# Shaping a minibinder against LptC

The target is LptC from Larkinella, the periplasmic protein of the LPS export ABC transporter, possibly a single domain of it: MRRTVFIFALLVASCSPRIRQEQMRMAPSQLLSRSSDVFRTEPGRPIKAVRSIFLNAKNLNVHYLDGQSEIVPRNEVWGYSDKKGRIYRLYKRAQYEVVNVGDVITYEQQSTQNTLVGSQTTVTNVIETFYSKTLDSKIFSSRKKALQDLAGL

The starting binder is a helical protein of 71 residues: SMEEMVAMSARALRRAKKKAPEMSVEDAYDDVMSLYREVRNNLNKFPPSPAKEAILESYRAYLRYLERLMQ

Here is the predicted structure of the unmutated complex.
């Protein structure tokens, strides 16, 4: 008796919800009340700047292009777009530029460093990269930790 | 003024220390680190002084304490 049994393994990948990579075509210079606004193309009231108030955990100072300013609660603002259309998430008192939306959200944060070279100070820009599972989840410095973040689901 | 910013920074650290037991050590560390970066960036506008360095060191000391708790 020479029966060979073929076993088909049907691998059903029950993946977590994927963050689709979408082309972010956000209108520039906009205040973004929620994360979904990063996909909004209809322009609202244009802003000039979003400014932090020193050690104020409750409010932001929003400067509008028309010259007026407004104190806005931080919990009503997810982020903003600048005049070049770059998108910034406001998270724990810092601003993070959204640079990619994929399996995780990728952010960049630019800072400057003053370095002494001989008797002169050299100014350099340092770019640090950060990650979150979703546009609303905790930001990590490690891509691996962001991928594993179940609280972001 | 710098003196006002130092006073505000001290109050912010005191408030953060009171809140820390209500959260995970990792979350407390992230919150204090965020405060420290804001304080440092705003105080860097001023010349070095004992008051400036004392408040920055108060933040760094507490961050070291929280790091020990995470080990």
């Amino acid at each position: 008796m020479r029966r060979t049994v073929f076993i088909f393994a049907l691998l059903v990948a029950s993946c977590s919800p994927r963050i689709r990579q979408e082309q972010m075509r956000m209108a520039p210079s906009q205040l973004l009340s929620r994360s979904s606004d990063v996909f909004r193309t209809e322009p609202g009231r244009p802003i000039k700047a979003v400014r932090s108030i020193f050690l104020n955990a409750k409010n932001l100072n929003v400067h509008y292009l028309d010259g007026q300013s407004e104190i806005v609660p931080r919990n009503e603002v997810w982020g903003y777009s600048d005049k070049k259309g770059r998108i910034y998430r406001l998270y724990k008192r810092a601003q993070y530029e959204v640079v990619n939306v994929g399996d995780v959200i990728t952010y960049e944060q630019q800072s400057t460093q003053n370095t002494l070279v001989g008797s002169q100070t050299t100014v350099t820009n340092v770019i640090e990269t950060f990650y979150s599972k979703t546009l609303d989840s905790k930001i990590f410095s490690s891509r691996k930790k962001a991928l594993q973040d179940l609280a972001g689901l | 003024s710098m003196e006002e910013m130092v006073a505000m920074s001290a109050r912010a650290l005191r408030r953060a220390k009171k809140k820390a037991p209500e959260m995970s050590v990792e979350d407390a560390y992230d919150d204090v680190m965020s405060l420290y970066r804001e304080v440092r960036n705003n105080l860097n506008k001023f010349p070095p002084s004992p008051a400036k360095e004392a408040i920055l060191e108060s933040y760094r000391a507490y961050l070291r304490y929280l790091e020990r708790l995470m080990q």

The site comprises target loops bearing Phe54, Leu55, Lys92, Arg93 and Lys138, with strands nearby. Initially, the binder's first two helices gather around target Phe54 and Leu55, while helix 2 also reaches the basic residues. All structures and binding outcomes here are computed, not measured. Each variant is compared with the parent sequence, the best design up to that point.

## Around the target's Phe54 and Leu55

With Ala12Phe/Leu35Tyr, predicted affinity falls sharply. In the parent sequence, Ala12 on helix 1 rests against target Leu55, and Leu35 on helix 2 against target Arg93. The variant has no reliable docked position, perhaps because one or both rings are too large for these spaces.

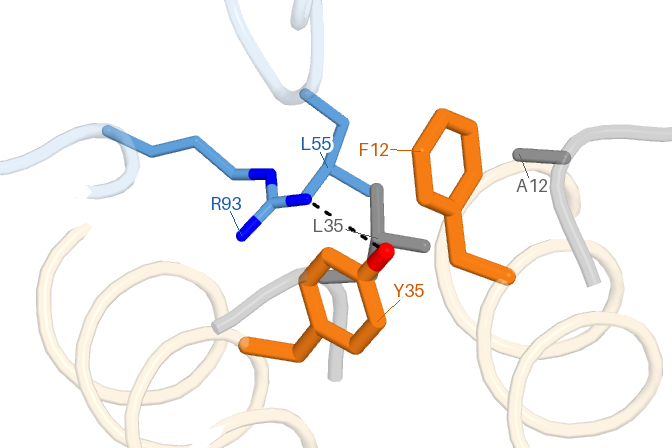
Leu35Tyr and Ala12Phe beside target Leu55 and Arg93, with old side chains gray, new ones orange and target residues blue. Dashes in these pictures mark polar contacts in a single prediction; the text follows the consensus of the predictions, so the two can differ.

Met8Thr/Ser9Arg/Glu38Met is predicted to impair binding severely. Binder Met8 lay against target Phe54, with Ser9 only grazing that loop. Binder Glu38 touched target Phe54 and Leu55 and hydrogen-bonded to the Leu55 backbone, a role methionine suits poorly. The model cannot place this variant confidently, and any of the substitutions could be responsible.

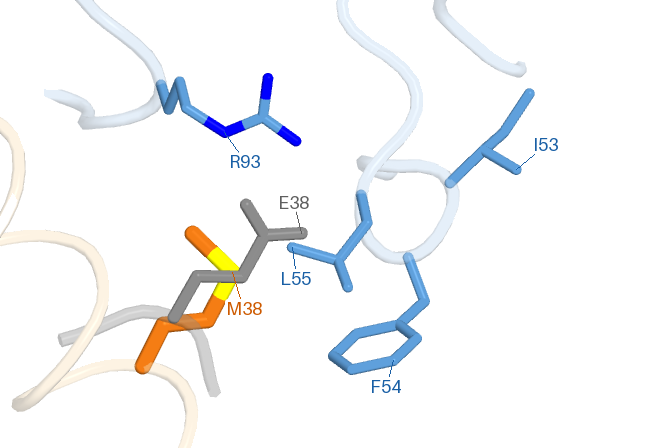
Glu38Met, overlaid on the parent's pose, near target Phe54, Leu55 and Arg93.

Ala12Tyr/Asp27His/Glu38Lys is a far poorer predicted binder, with no dependable pose. It enlarges the binder's contact with target Leu55, removes the acid paired with target Lys138, and reverses a charge near target Arg93. Crowding and repulsion are both plausible.

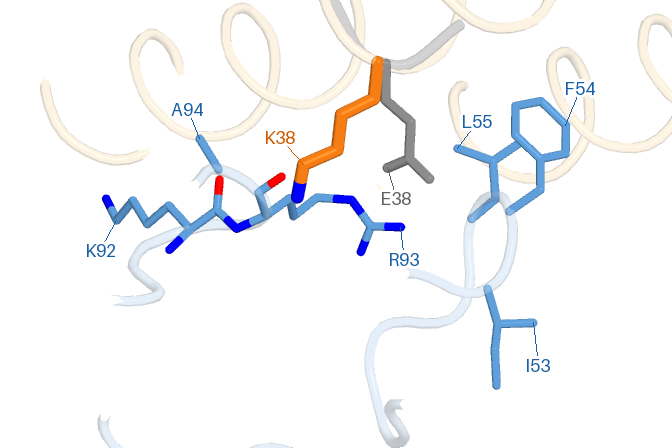
Glu38Lys, overlaid on the parent's pose, near target Phe54, Leu55, Lys92 and Arg93.

Predicted affinity decreases with Met8Glu/Asn42Ile. Both positions still touch target Phe54, but binder Ala12 leaves target Leu55. New hydrogen bonds from binder Arg40 and Asn41 to the target's Thr112 backbone apparently do not compensate. Placing a charge against a hydrophobic ring may be costly.

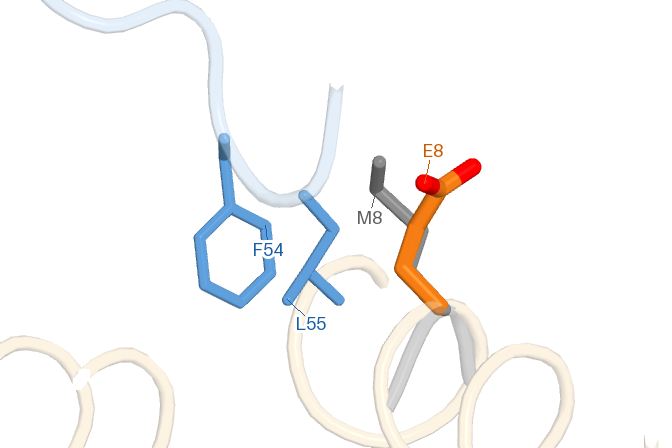
Met8Glu beside target Phe54 and Leu55, with the parent overlaid on the new pose.

Met8Val/Asn42Trp also lowers predicted affinity. Binder Val8 reaches target Leu55 as well as Phe54, and Trp42 adds target Ser52 to its Phe54 contact. However, binder Ala12 loses Leu55 and Glu38 loses Phe54, suggesting that the new packing displaces the old.

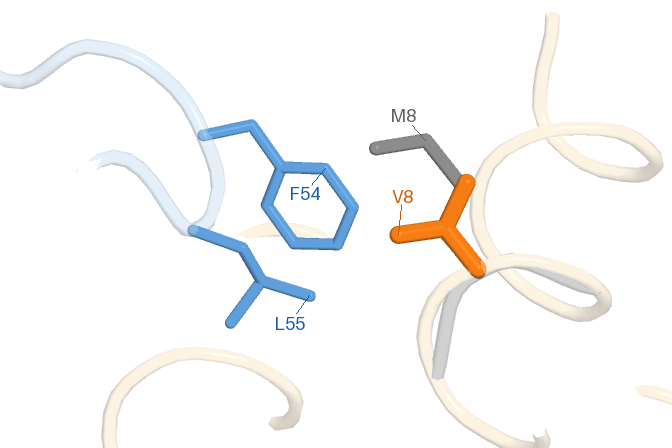
Met8Val beside target Phe54 and Leu55, with the parent overlaid on the new pose.

## Helix 2, between the loops and the strands

Met2Gln/Leu35Ile is predicted to improve binding and becomes the parent sequence. Binder position 2 has no lasting target contact either way, and Ile35 lies against target Arg93 as leucine did. Binder Asp31 and Ser34 release target Lys92, while Arg40 and Asn41 gain hydrogen bonds to target Thr112. The branched isoleucine may reseat the helix toward the strands, though its effect is not isolated.

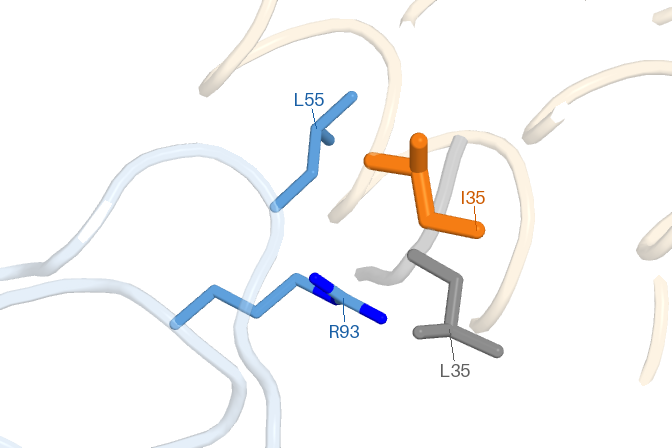
Leu35Ile beside target Leu55 and Arg93.

Under Arg37Val/Glu53Val, predicted affinity drops steeply. Binder Arg37 lay against target Phe130, whereas valine only brushes target Gln109. Binder position 53, on helix 3, loses its faint contact with target Asn114 and Thr121, and the hydrogen bonds to target Thr112 disappear. Arginine's reach may help hold the helix against the strands.

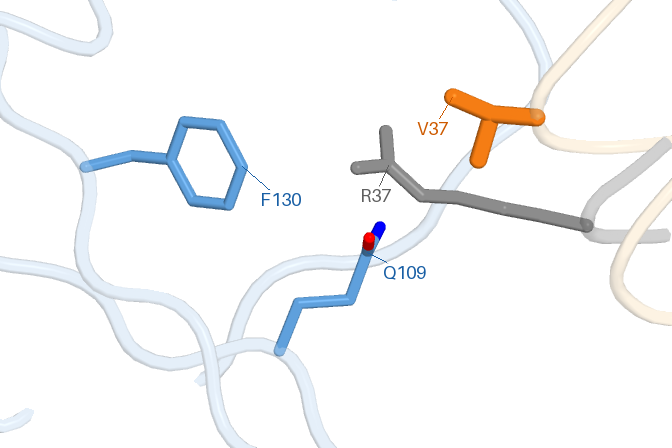
Arg37Val with target Gln109 and Phe130.

Met5Ala/Asn42His leaves predicted affinity essentially unchanged, so the parent sequence stays. Binder Ala5 scarcely reaches target Phe54, which methionine covered, while His42 keeps asparagine's contact with that ring. Either both substitutions are tolerated or their effects cancel.

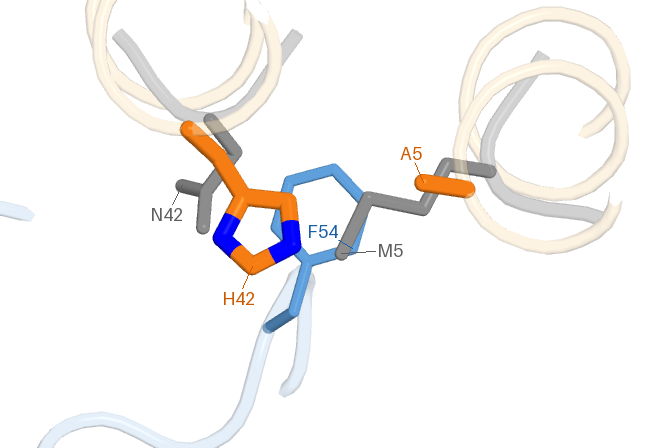
Asn42His and Met5Ala around target Phe54.

Met5Asn/Ile35Thr greatly impairs predicted binding, and no convincing pose emerges. Polar side chains replace the binder's hydrophobic contacts with target Phe54 and Arg93. Threonine keeps isoleucine's branching but offers less nonpolar surface, which may matter against arginine's hydrocarbon stem.

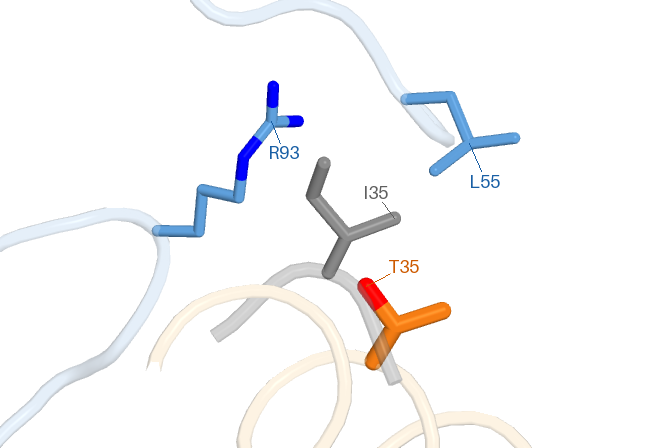
Ile35Thr, overlaid on the parent's pose, near target Leu55 and Arg93.

Arg40Ser/Asn42Trp is a poorer predicted binder. Binder Ser40 loses arginine's hydrogen bond to the target's Thr112 backbone, and Asn41 lets go of Thr112 too. Binder Trp42 stays on target Phe54 and Met8 gains target Leu55, but Glu38 leaves Phe54. That loss also accompanied the earlier Trp42, hinting that tryptophan crowds its neighbor.

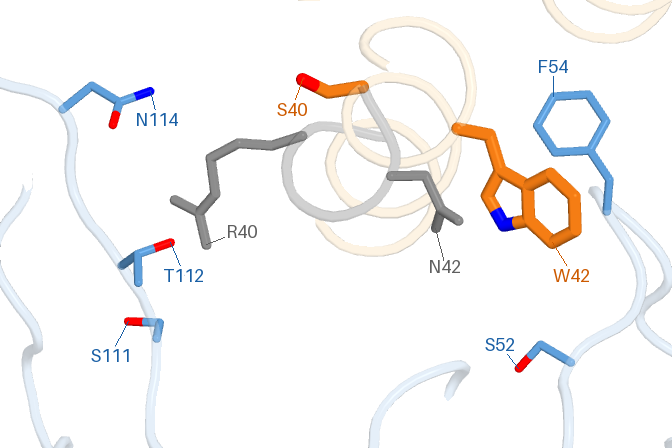
Arg40Ser and Asn42Trp with target Ser52, Phe54, Ser111, Thr112 and Asn114.

## The Thr112 strand and the flanking contacts

Predicted affinity falls with Ser34Asn/Asn44Ser. Binder position 34 remains marginal, trading a light touch on target Arg93 for others nearby. Binder Asn44 hydrogen-bonded to target Thr112 and Asn114 and rested on Val123, but serine only skims Asn114. Binder Asn41 also loses its bond to the Thr112 backbone. Serine is probably too short to sustain this network.

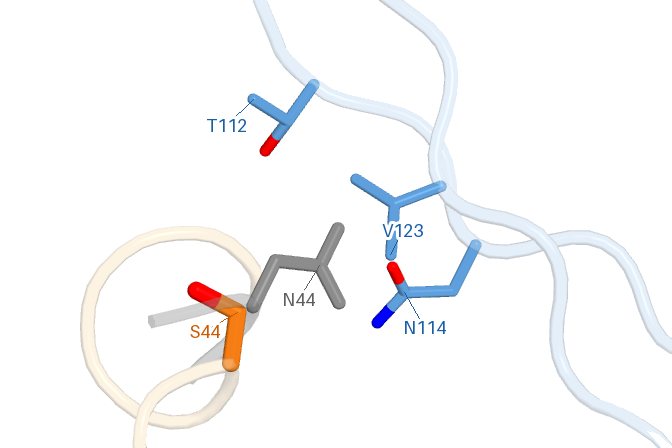
Asn44Ser with target Thr112, Asn114 and Val123.

Arg37Lys/Glu53Asp is predicted to impair binding. Neither new side chain holds a steady target contact, so the packing on target Phe130 goes, along with the bonds from binder Arg40 and Asn41 to target Thr112. Lysine preserves the charge, suggesting that arginine's flat guanidinium group is what suits this spot.

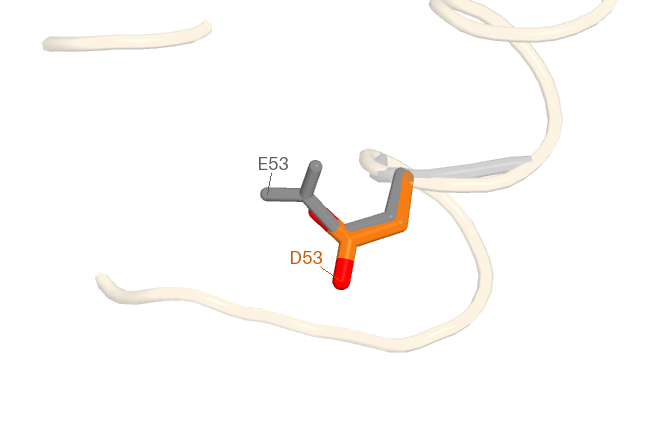
Glu53Asp, with the parent overlaid on the new pose and no target residue close enough to draw.

For Ala12Leu/Arg40Tyr, predicted affinity decreases drastically and the docking becomes uncertain. Binder Ala12 only lightly touched target Leu55, yet there may be no room for leucine. Tyrosine also removes the arginine that bonded to the target's Thr112 backbone, so the cause is ambiguous.

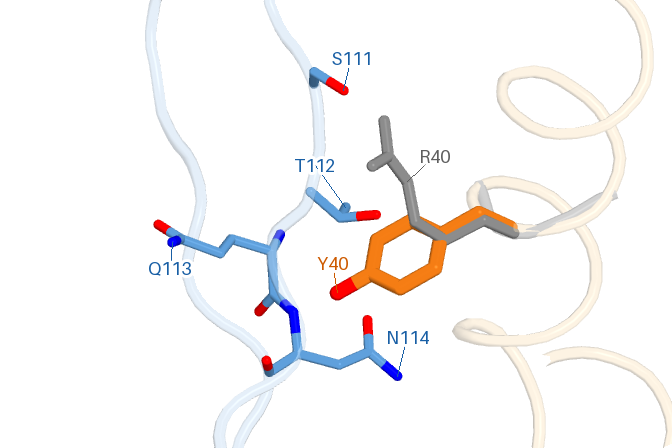
Arg40Tyr, overlaid on the parent's pose, near target Ser111, Thr112, Gln113 and Asn114.

Asp27Leu/Glu38Trp is a much poorer predicted binder and finds no trustworthy pose. Binder Asp27 hardly touches target Lys138 in this parent, whereas Glu38 holds the Phe54–Leu55 loop and forms a salt bridge with target Arg93. Replacing that acid with a bulky neutral ring is the likelier cause.

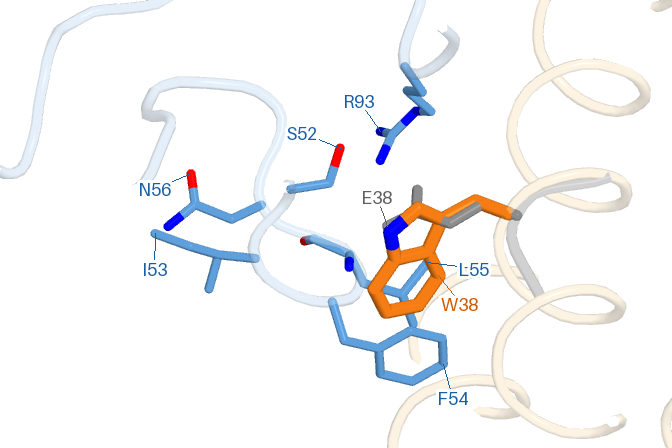
Glu38Trp, overlaid on the parent's pose, near target Phe54, Leu55, Asn56 and Arg93.

With Asn41Asp/Lys45Gln, predicted affinity rises, and both substitutions carry forward. Binder Asp41 keeps asparagine's hydrogen bonds to the backbone and side chain of target Thr112 and adds packing on Ser111. Binder position 45 has no persistent target contact before or after. A carboxylate may accept these bonds more strongly, and the lower positive charge may also suit this basic target.

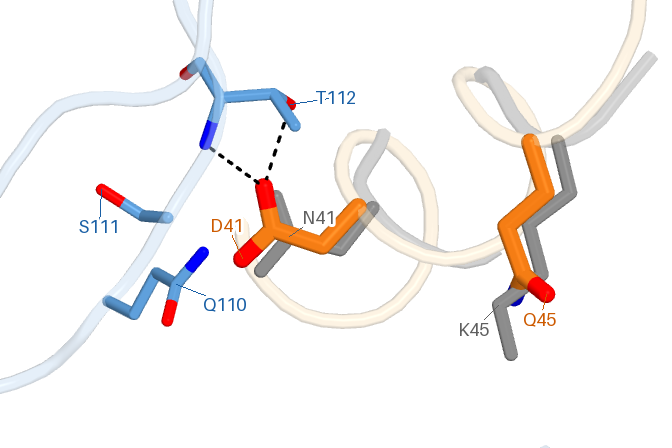
Asn41Asp and Lys45Gln with target Gln110, Ser111 and Thr112.

## The edges of the interface

Ser9Thr/Ser34Val/Glu53Ser causes a large fall in predicted affinity, leaving no credible pose. Binder Ser9 only grazed target Phe54 and Leu55, Ser34 only grazed target Lys92 and Arg93, and Glu53 rested on target Thr121. These modest contacts do not explain the result, although branched side chains might fit poorly where the serines sat.

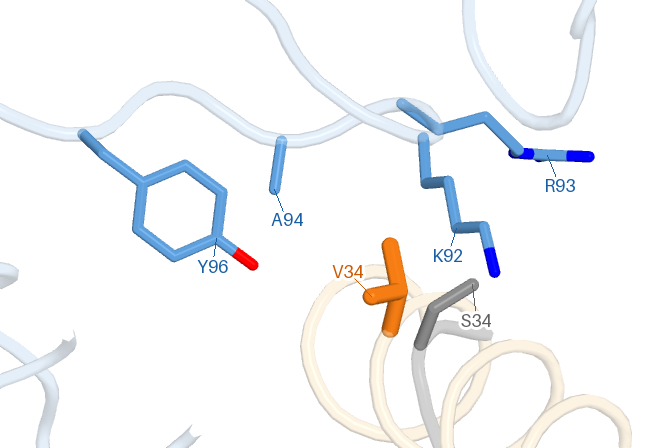
Ser34Val near target Lys92, Arg93, Ala94 and Tyr96.

Predicted affinity increases with Arg15Lys/Phe46Lys/Glu53Asp, and all three are kept. Binder positions 15 and 46, in helix 1 and a loop, make no steady target contact with either side chain, and Asp53 touches target Thr121 less than glutamate did. The contacts do not account for the gain. Asp53 is tolerated here, which points toward Arg37Lys as the problem in their earlier pairing.

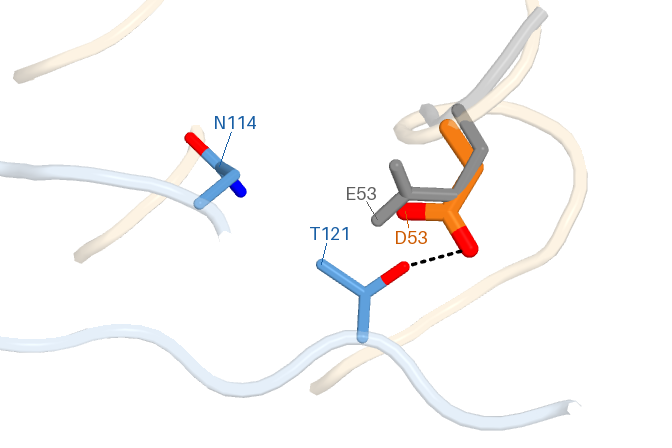
Glu53Asp near target Asn114 and Thr121.

## What the target wants from a binder

The best design carries Met2Gln/Arg15Lys/Leu35Ile/Asn41Asp/Lys45Gln/Phe46Lys/Glu53Asp. It is a far better predicted binder than the starting design, with a confidently modelled interface.

Its sequence is: SQEEMVAMSARALRKAKKKAPEMSVEDAYDDVMSIYREVRDNLNQKPPSPAKDAILESYRAYLRYLERLMQ

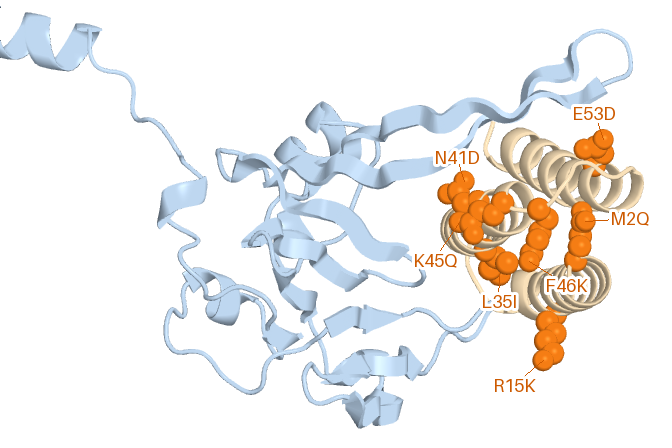
The final complex, with the target pale blue, the binder pale orange and side chains that differ from the start as orange spheres.

The predictions favor a binder that spans the target's hydrophobic loop and its polar strands, though substitutions always came in groups, so individual preferences remain inferences. Around target Phe54 and Leu55, they favor nonpolar packing from binder Met5, Met8, Ala12 and Val39, with position 12 kept small and a moderately sized Asn42 or His42 alongside. Binder Glu38 links that loop to target Arg93, hydrophobic Ile35 rests on the same arginine, and Asp30 pairs with target Lys138.

On the strands, the predictions favor binder Arg37 against target Phe130 and Arg40 at the Thr112 backbone, both forming salt bridges with target Glu128. Binder Asp41 and Asn44 supply hydrogen bonds to target Thr112, with Asn44 also reaching Asn114.

The changes to avoid, by these predictions, are bulk at binder position 12, tryptophan at 42, tyrosine or threonine at 35, a shorter side chain at 44, and replacement of Arg37, Glu38 or Arg40.